# Designing an antibody Fv against MSS4

The target, guanine nucleotide exchange factor MSS4: MEPAEQPSELVSAEGRNRKAVLCQRCGSRVLQPGTALFSRRQLFLPSMRKKPALSDGSNPDGDLLQEHWLVEDMFIFENVGFTKDVGNIKFLVCADCEIGPIGWHCLDDKNSFYVALERVSHE

The starting Fv and first template, numbered sequentially along each chain: VH: EVKLHQSGAELVNPGASVKISCKAPGYSITAILIEWVKQRPGHGLEWIGEIDPLEDKTNYNEKFKDKATFTADTSSNTAYMQLSSLTSDDSAVYYCAKGGFHYWGQGTTVTVSS VL: DIELTQSPSSMYASLGERVTITCKASQDIKNKFNWFQQKPGKSPKTLIYHTNILKDGVPSRFSGSGSGQDYSLIISSLEFEDMGIYYCLQYDSSVYTFGGGTKLELK

The predicted pose of the binder on its target:
């Protein structure tokens, strides 16, 4: 199910999220149904922790994640926060409980915000 | 539902200053942007500006840059807006909101006596 | 600053009527556009964000559309609880601006 296959239960014919996207820890709503596009892109996200204090220049443990919900501006998220900038990258967290990173944003690409499917729940 | 809680109503003299607080109970203000909005009777809504408490960055509407000052205290999890040199035009309801405007505070009424 | 011209400034409508409120921006705002409802004595509530995304809990009779400079809020069948003041907002520029508001009253 993992390699190259689009998760059909989660992705509509138009390529959008069929379900709401929620924080895995507290269940707060990140995205409404239909608000994001499915995107396959390899992005490195540091390991999940509460209140991640991501240091500059040090990037020890994490995952290379392939499947993301893509939105064109940060205000499409209903309940997302962010970490300090790490170079030109801003990582996204749950605004309520601060678990993360759940997402990734390059400051040079203002219209692309990614939330990893594996780091959120869907209802 | 997420709620922002603002300090109570203020009755102040012309020329004074007032400081309005905005708290996010159960949430950290260091992970979000805080927006500030003014509403005068009959004048609708005006965006005053925003603060990024984590990066300690502010973005002010030029109309308010000499009127409003944003600060945040991460230890008390509170954002503040100070309004200075108050006049009758500053009598309004002031709101804070989370970035994206999905959640609003209840508003703080400031009345500048005449 | 980007100007939002909201129309009408006030209107009367009957229960069950289709209501349309418009905002025109002075330049392309790339769908970075929200609608709010404010009832007397209450703070604004987000109805629709990013042009056409319905906030959770908002009735499906509300919808938004638009692109470029022209945006609309539609109430398909007016209910009594829909009375209040509606505002639009653009957030494409570094200075966010609101429309002047539309007061919606029962006819």
């Amino acid at each position: 199910m993992e390699p190259a296959e689009q998760p059909s239960e989660l992705v509509s014919a138009e390529g959008r999220n069929r379900k709401a996207v929620l924080c895995q820890r507290c269940g707060s709503r990140v995205l409404q149904p239909g608000t994001a596009l499915f995107s396959r892109r390899q992005l490195f996200l540091p390991s999940m922790r509460k209140k991640p204090a991501l240091s500059d220049g040090s990037n020890p443990d994490g995952d290379l994640l392939q499947e993301h919900w893509l939105v064109e501006d940060m205000f499409i998220f209903e309940n997302v926060g962010f970490t300090k900038d790490v170079g030109n990258i801003k990582f996204l967290v749950c605004a309520d409980c601060e678990i993360g990173p759940i997402g990734w944003h390059c400051l040079d690409d203002k219209n692309s915000f990614y939330v990893a499917l594996e780091r959120v729940s869907h209802e | 539902e997420v709620k922002l809680h603002q300090s109570g109503a203020e009755l102040v003299n012309p020329g004074a200053s007032v400081k309005i607080s905005c708290k996010a109970p159960g949430y950290s203000i260091t992970a979000i942007l805080i927006e500030w909005v003014k509403q005068r009777p009959g004048h609708g809504l005006e965006w005053i500006g925003e603060i990024d408490p984590l990066e300690d960055k502010t973005n002010y509407n030029e109309k308010f840059k000499d009127k409003a000052t944003f600060t945040a205290d991460t230890s008390s999890n509170t954002a503040y807006m100070q309004l200075s040199s108050l006049t009758s035009d500053d009598s309004a309801v002031y709101y804070c909101a989370k970035g994206g405007f999905h959640y609003w505070g209840q508003g703080t009424t400031v009345t500048v006596s005449s | 600053d980007i100007e939002l011209t909201q129309s009408p400034s006030s209107m009367y409508a009957s229960l069950g009527e289709r209501v349309t409120i418009t905002c025109k921006a002075s330049q392309d705002i790339k769908n970075k556009f929200n609608w709010f409802q404010q009832k007397p004595g209450k703070s604004p509530k987000t109805l629709i964000y990013h042009t056409n995304i319905l906030k959770d809990g908002v009735p499906s009779r509300f919808s938004g559309s638009g692109s470029g400079q022209d945006y609309s809020l539609i109430i398909s069948s007016l209910e009594f609880e829909d009375m209040g003041i509606y505002y639009c907002l653009q957030y494409d520029s570094s200075v966010y601006t609101f429309g002047g508001g539309t007061k919606l009253e029962l006819k």

Every complex here is a computer model, and every binding outcome is a prediction, not a measurement.

## VH I29Y, I32P, G99N and VL I53L

Q: VH Ile29 has no steady contact, VH Ile32 and Gly99 graze the target, and VL Ile53 rests on target Gln32 and Thr35. Is this variant predicted to bind more strongly or more weakly than the template?

A: Neither, it is about on par. VL Leu53 keeps the same partners, and the new VH side chains only brush the surface. The template stays.

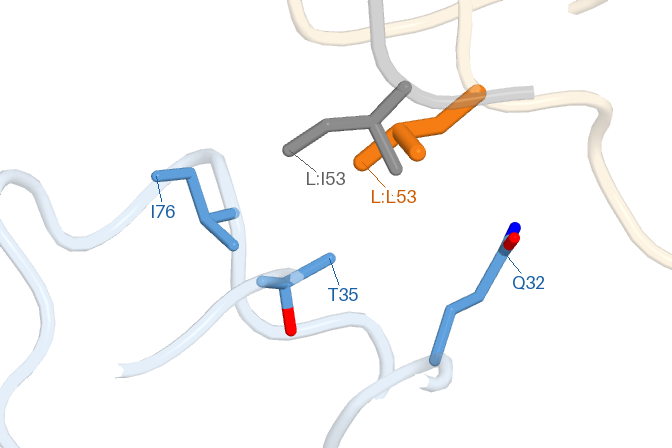
VL I53L beside target Gln32, Thr35 and Ile76, with the old side chain gray, the new one orange and the target blue. The close-ups each come from a single predicted structure, whose polar contacts are dashed; the discussion ignores those that don't recur across predictions.

## VH S28T, I32G, E55D, G99L

Q: VH Ser28 hydrogen-bonds to target Glu98, VH Glu55 touches target Lys84 and the Asp85 backbone, and VH Ile32 and Gly99 make glancing contacts. Is the mutated binder expected to attach better?

A: No, less well. VH Thr28 holds Glu98 and VH Leu99 reaches target Ala95, but the shorter VH Asp55 keeps only an unfavorable closeness to Asp85. VH Ala31 also loses its backbone bond to target Phe82, perhaps because the neighboring glycine loosens CDR-H1.

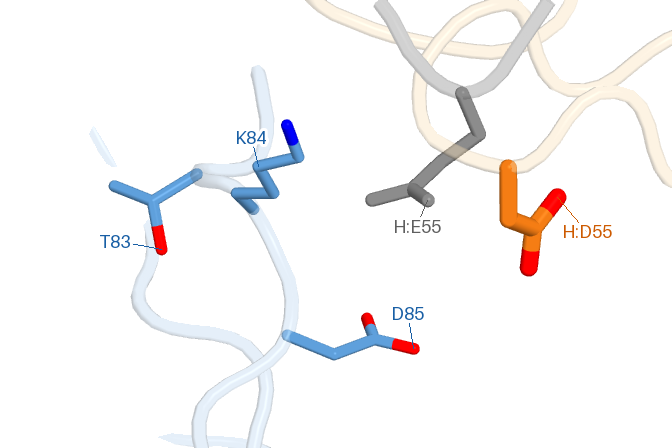
VH E55D beside target Thr83, Lys84 and Asp85.

## VH S28E, E55F and VL K32Y, Y91W

Q: Besides VH Ser28 and Glu55, this changes VL Lys32, near target Asp73 and Asn111, and VL Tyr91, which hydrogen-bonds to Asp73 and lies against target Phe75. Is it an upgrade for predicted binding?

A: No, it is a large downgrade, with no reliable placement on the target. VH Glu28 might repel target Glu98, or the bigger rings might crowd the interface.

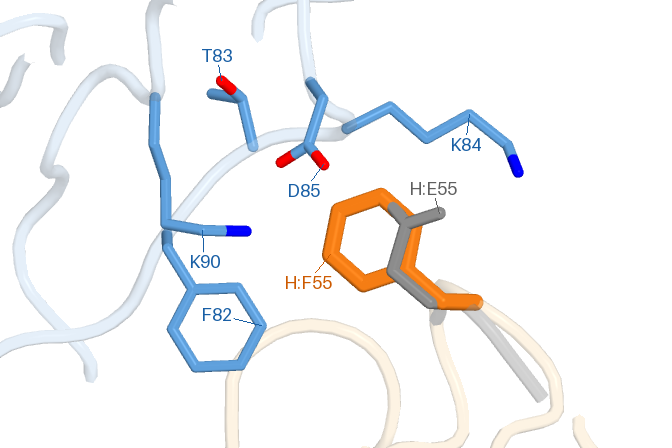
VH E55F overlaid on the template's pose, with target Phe82, Thr83, Lys84, Asp85 and Lys90.

## VH Y27N, L54F and VL Y91R

Q: VH Tyr27 leans on target Asp96, VH Leu54 on target Thr83 and Lys84, and VL Tyr91 on target Asp73 and Phe75. Is predicted binding stronger or weaker after these mutations?

A: Neither. VH Phe54 keeps leucine's partners, and VL Arg91 forms a salt bridge with Asp73 while still touching Phe75. VH Asn27 leaves Asp96, so gains and losses may cancel. The template is unchanged.

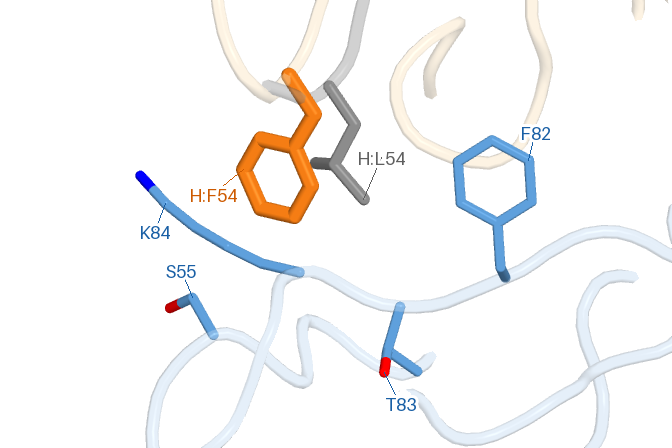
VH L54F beside target Ser55, Phe82, Thr83 and Lys84.

## VH K98D, G99R and VL Y91K

Q: VH Lys98 skims target Glu78 to Val80 and Ala95, while VH Gly99 grazes target Phe75, which VL Tyr91 presses against. Does the modeled binder attach better with these replaced?

A: No, far less well, and no dependable complex emerges. Plausibly VH Asp98 is repelled by this acidic surface, or the new positive charges fit poorly beside Phe75.

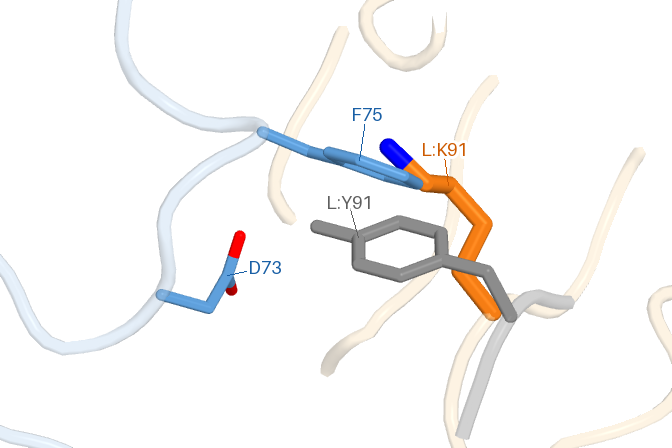
VL Y91K overlaid on the template's pose, with target Asp73 and Phe75.

## VH L54F and VL Y91P

Q: VH Leu54 touches target Thr83 and Lys84, and VL Tyr91 spans target Asp73 and Phe75. Is this pair a predicted upgrade?

A: No, it is a steep downgrade, again without a trustworthy pose. VH Phe54 was tolerated earlier, so proline is the likelier cause: it offers Asp73 no hydrogen bond and may distort CDR-L3.

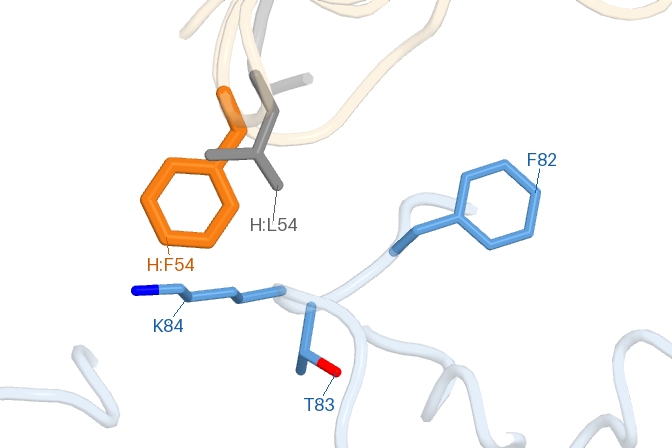
VH L54F beside target Phe82, Thr83 and Lys84.

## VH E35M, E55Y, K98N and VL H50Y

Q: VH Glu35 and Lys98 touch the target lightly, VH Glu55 meets target Lys84 and Asp85, and VL His50 contacts target Glu72 and Ile76. Should we expect a stronger or weaker binder?

A: Weaker. VH Tyr55 hydrogen-bonds to Asp85, and VL Tyr50 adds contact with target Asp73, while VH Met35 and Asn98 hardly engage. These contacts do not explain the decline.

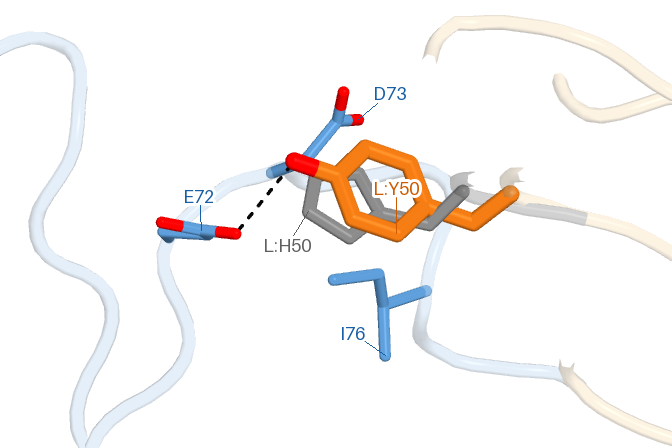
VL H50Y beside target Glu72, Asp73 and Ile76.

## VH S28T, L54N

Q: VH Ser28 hydrogen-bonds to target Glu98, and VH Leu54 sits against target Thr83 and Lys84. Is attachment predicted to improve?

A: Yes, it attaches better, and this becomes the template. VH Thr28 keeps the hydrogen bond and adds packing on Glu98. VH Asn54 bonds to the Thr83 backbone and, through its own backbone, to Lys84. A polar residue may suit this exposed loop, though either mutation could be responsible.

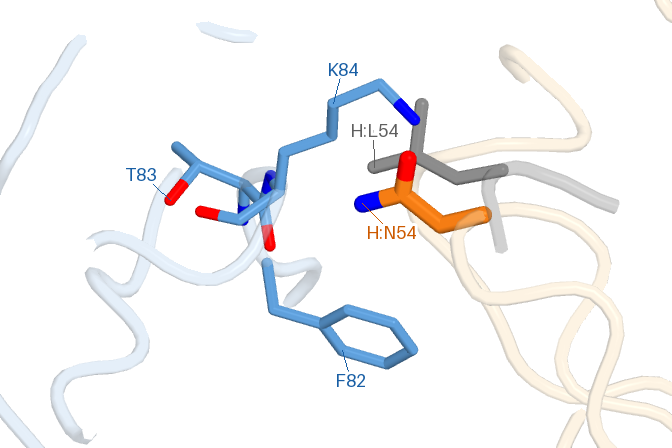
VH L54N beside target Phe82, Thr83 and Lys84.

## VH I32T and VL K32R

Q: VH Ile32 just reaches target Phe82, and VL Lys32 brushes target Asp73 and Asn111. Is this an upgrade for computed binding?

A: No, it is a sideways move, and the template stays. VL Arg32 hydrogen-bonds to Asn111, but VH Thr32 remains marginal. VH Asn54 trades its bonds to target Thr83 and Lys84 for one to the Phe82 backbone, possibly offsetting the gain.

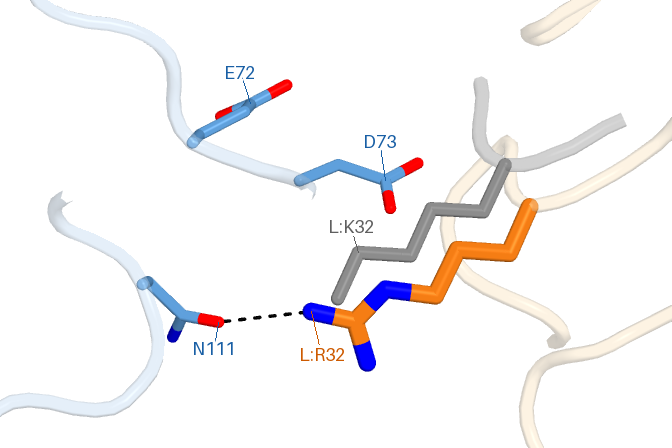
VL K32R beside target Glu72, Asp73 and Asn111.

## VH I32L, N54D, F101L and VL I53Y

Q: VH Ile32 and Phe101 graze target Phe82 and Phe75, respectively. VH Asn54 bonds to target Thr83 and Lys84, and VL Ile53 rests on target Gln32 and Thr35. Is predicted binding stronger or weaker?

A: Much weaker. VH Asp54 trades the Thr83 bond for a salt bridge with Lys84, VH Leu101 packs against Phe75, and VL Tyr53 shifts from Gln32 toward target Ile76. Nothing here accounts for so large a drop.

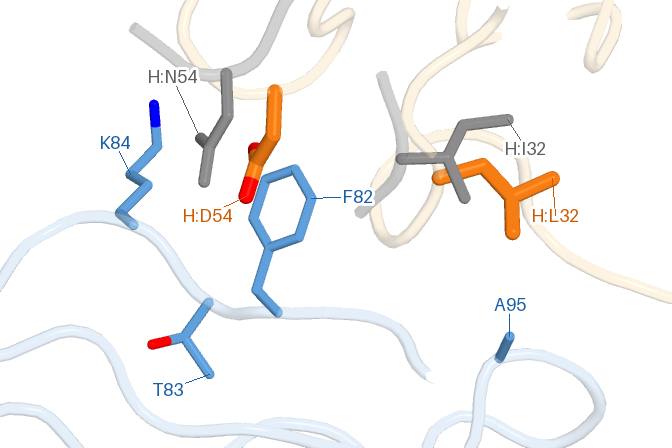
VH N54D and I32L with target Phe82, Thr83, Lys84 and Ala95.

## VH I32T, D52S and VL K32R, T51A

Q: The two marginal positions numbered 32 change again, now with VH Asp52, which lies against target Phe82, and VL Thr51, which has no steady contact. Is the binder predicted to attach better?

A: Yes, and it becomes the template. VH Thr32 bonds to the target Val80 backbone and packs against Ala95, VL Arg32 bonds to target Asn111, and VH Thr28 gains a backbone bond with target Asp96.

The pair at 32 was neutral alone, so VH D52S, VL T51A or both appear to matter. Neither new residue holds a steady contact, which suggests an indirect effect on how the loops sit.

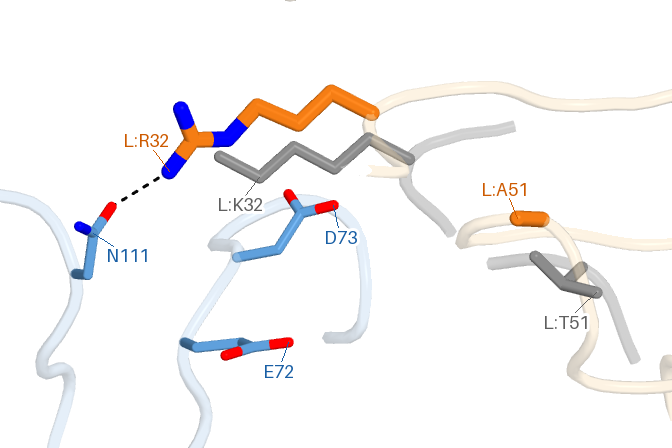
VL K32R and T51A with target Glu72, Asp73 and Asn111.

## VH Y27R, G99L and VL D92Y

Q: VH Tyr27 leans on target Asp96, VH Gly99 skims target Phe77 and Glu78, and VL Asp92 has no steady partner. Is this a predicted upgrade?

A: Yes, and all three carry forward. VH Arg27 adds a salt bridge with Asp96, and VH Leu99 nestles among target Phe75, Phe77, Asn79, Val80 and Phe82. VL Tyr92 stays unengaged.

Filling that largely hydrophobic patch probably helps. Yet VH Leu99 packed only against target Ala95 in an earlier, weaker variant, so its value seems to depend on its neighbors.

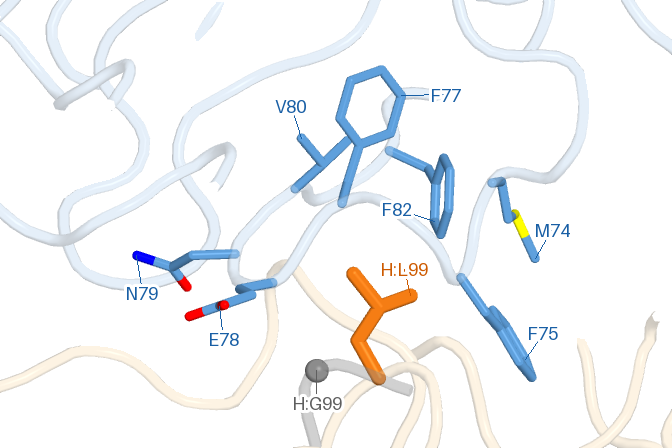
VH G99L among target Met74, Phe75, Phe77, Glu78, Asn79, Val80 and Phe82.

## VH R27Y, T28S and VL R32K, Y91R

Q: VH Arg27 and Thr28 grip target Asp96 to Glu98, VL Arg32 engages target Glu72, Asp73 and Asn111, and VL Tyr91 holds target Asp73 and Phe75. Is the modeled variant a stronger or weaker binder?

A: Weaker. VH Tyr27 loses the salt bridge, and VH Ser28 packs less widely. VL Lys32 and Arg91 both pair with Asp73, but position 32 abandons Glu72 and Asn111. VL Arg91 was tolerated before, so the three reversions are likelier causes.

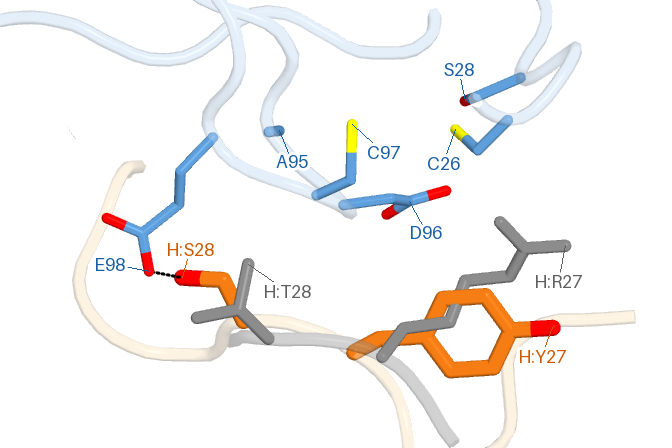
VH T28S and R27Y with target Cys26, Ser28, Ala95, Asp96, Cys97 and Glu98.

## VH A31Q and VL D56Y, Y91M

Q: VH Ala31 fits against target Ala95 and Glu98, VL Asp56 forms a salt bridge with target Arg29, and VL Tyr91 bonds to target Asp73. Is attachment expected to improve?

A: No, it attaches less well. VL Tyr56 loses the salt bridge, and VL Met91 keeps only target Phe75. VH Gln31 retains just its backbone bond to target Phe82, and VH Arg27 leaves target Asp96, perhaps because glutamine displaces the loop.

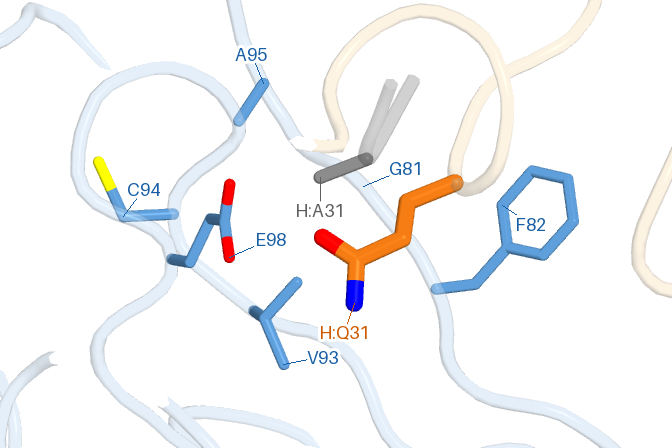
VH A31Q with target Gly81, Phe82, Val93, Cys94, Ala95 and Glu98.

## VH T28G and VL Y49H

Q: VH Thr28 lies along target Asp96 to Glu98, and framework residue VL Tyr49 contacts target Gln32, Ile76 and Glu78. Is this an upgrade for predicted binding?

A: No, it is a downgrade. VL His49 keeps Ile76 and Glu78 and bonds to the target Phe75 backbone, though it leaves Gln32. VH Gly28 retains only a backbone bond, and its lost packing may be the greater cost.

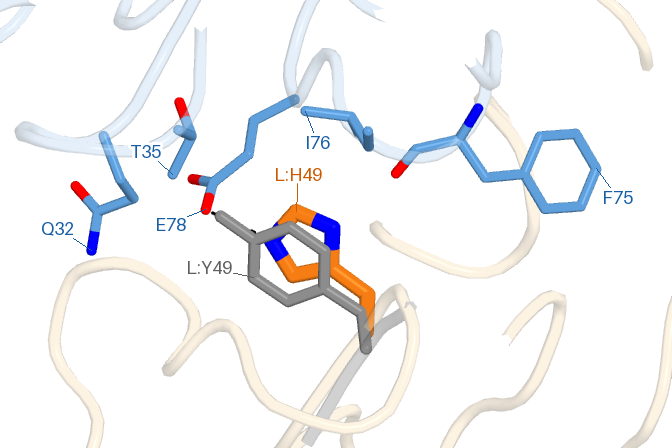
VL Y49H beside target Gln32, Thr35, Phe75, Ile76 and Glu78.

## What MSS4 wants from a binder

The best design combines VH Y27R, S28T, I32T, D52S, L54N and G99L with VL K32R, T51A and D92Y. It is predicted to bind far better than the start, through a confidently modeled interface.

Its sequence: VH: EVKLHQSGAELVNPGASVKISCKAPGRTITATLIEWVKQRPGHGLEWIGEISPNEDKTNYNEKFKDKATFTADTSSNTAYMQLSSLTSDDSAVYYCAKLGFHYWGQGTTVTVSS VL: DIELTQSPSSMYASLGERVTITCKASQDIKNRFNWFQQKPGKSPKTLIYHANILKDGVPSRFSGSGSGQDYSLIISSLEFEDMGIYYCLQYYSSVYTFGGGTKLELK

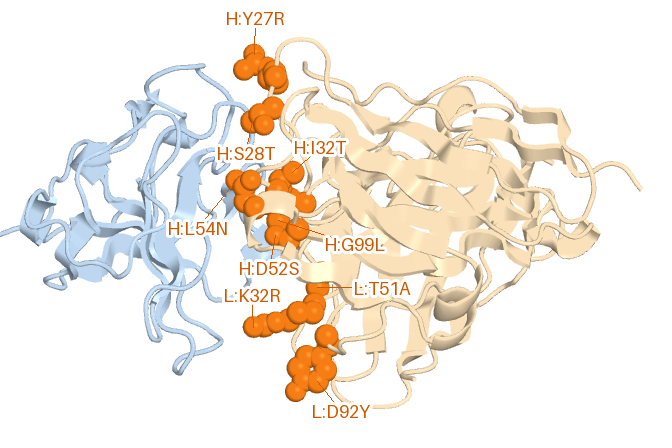
The final complex, with MSS4 pale blue, the Fv pale orange and side chains that differ from the start as orange spheres.

The predictions favor a hydrophobic center, with VH Leu33 and Leu99 against target Phe75 and Phe82, and VL Tyr91 and Tyr96 against Phe75. Around it they favor complementary charges: VH Arg27 and Lys98 for target Asp96, VL Arg32 for target Glu72, and VL Asp56 for target Arg29.

Compact side chains suit CDR-H1, where VH Thr28, Ala31 and Thr32 fit against target Ala95 to Glu98. Hydrogen bonds from VH His102 and VL Tyr49, His50 and Tyr91 secure the target stretch from Glu72 to Glu78.

The models argue against glycine at VH 28 or 32, acids at VH 28 or 98, and most replacements of VL Tyr91, especially proline. These mutations all came with others, so each warning is an inference.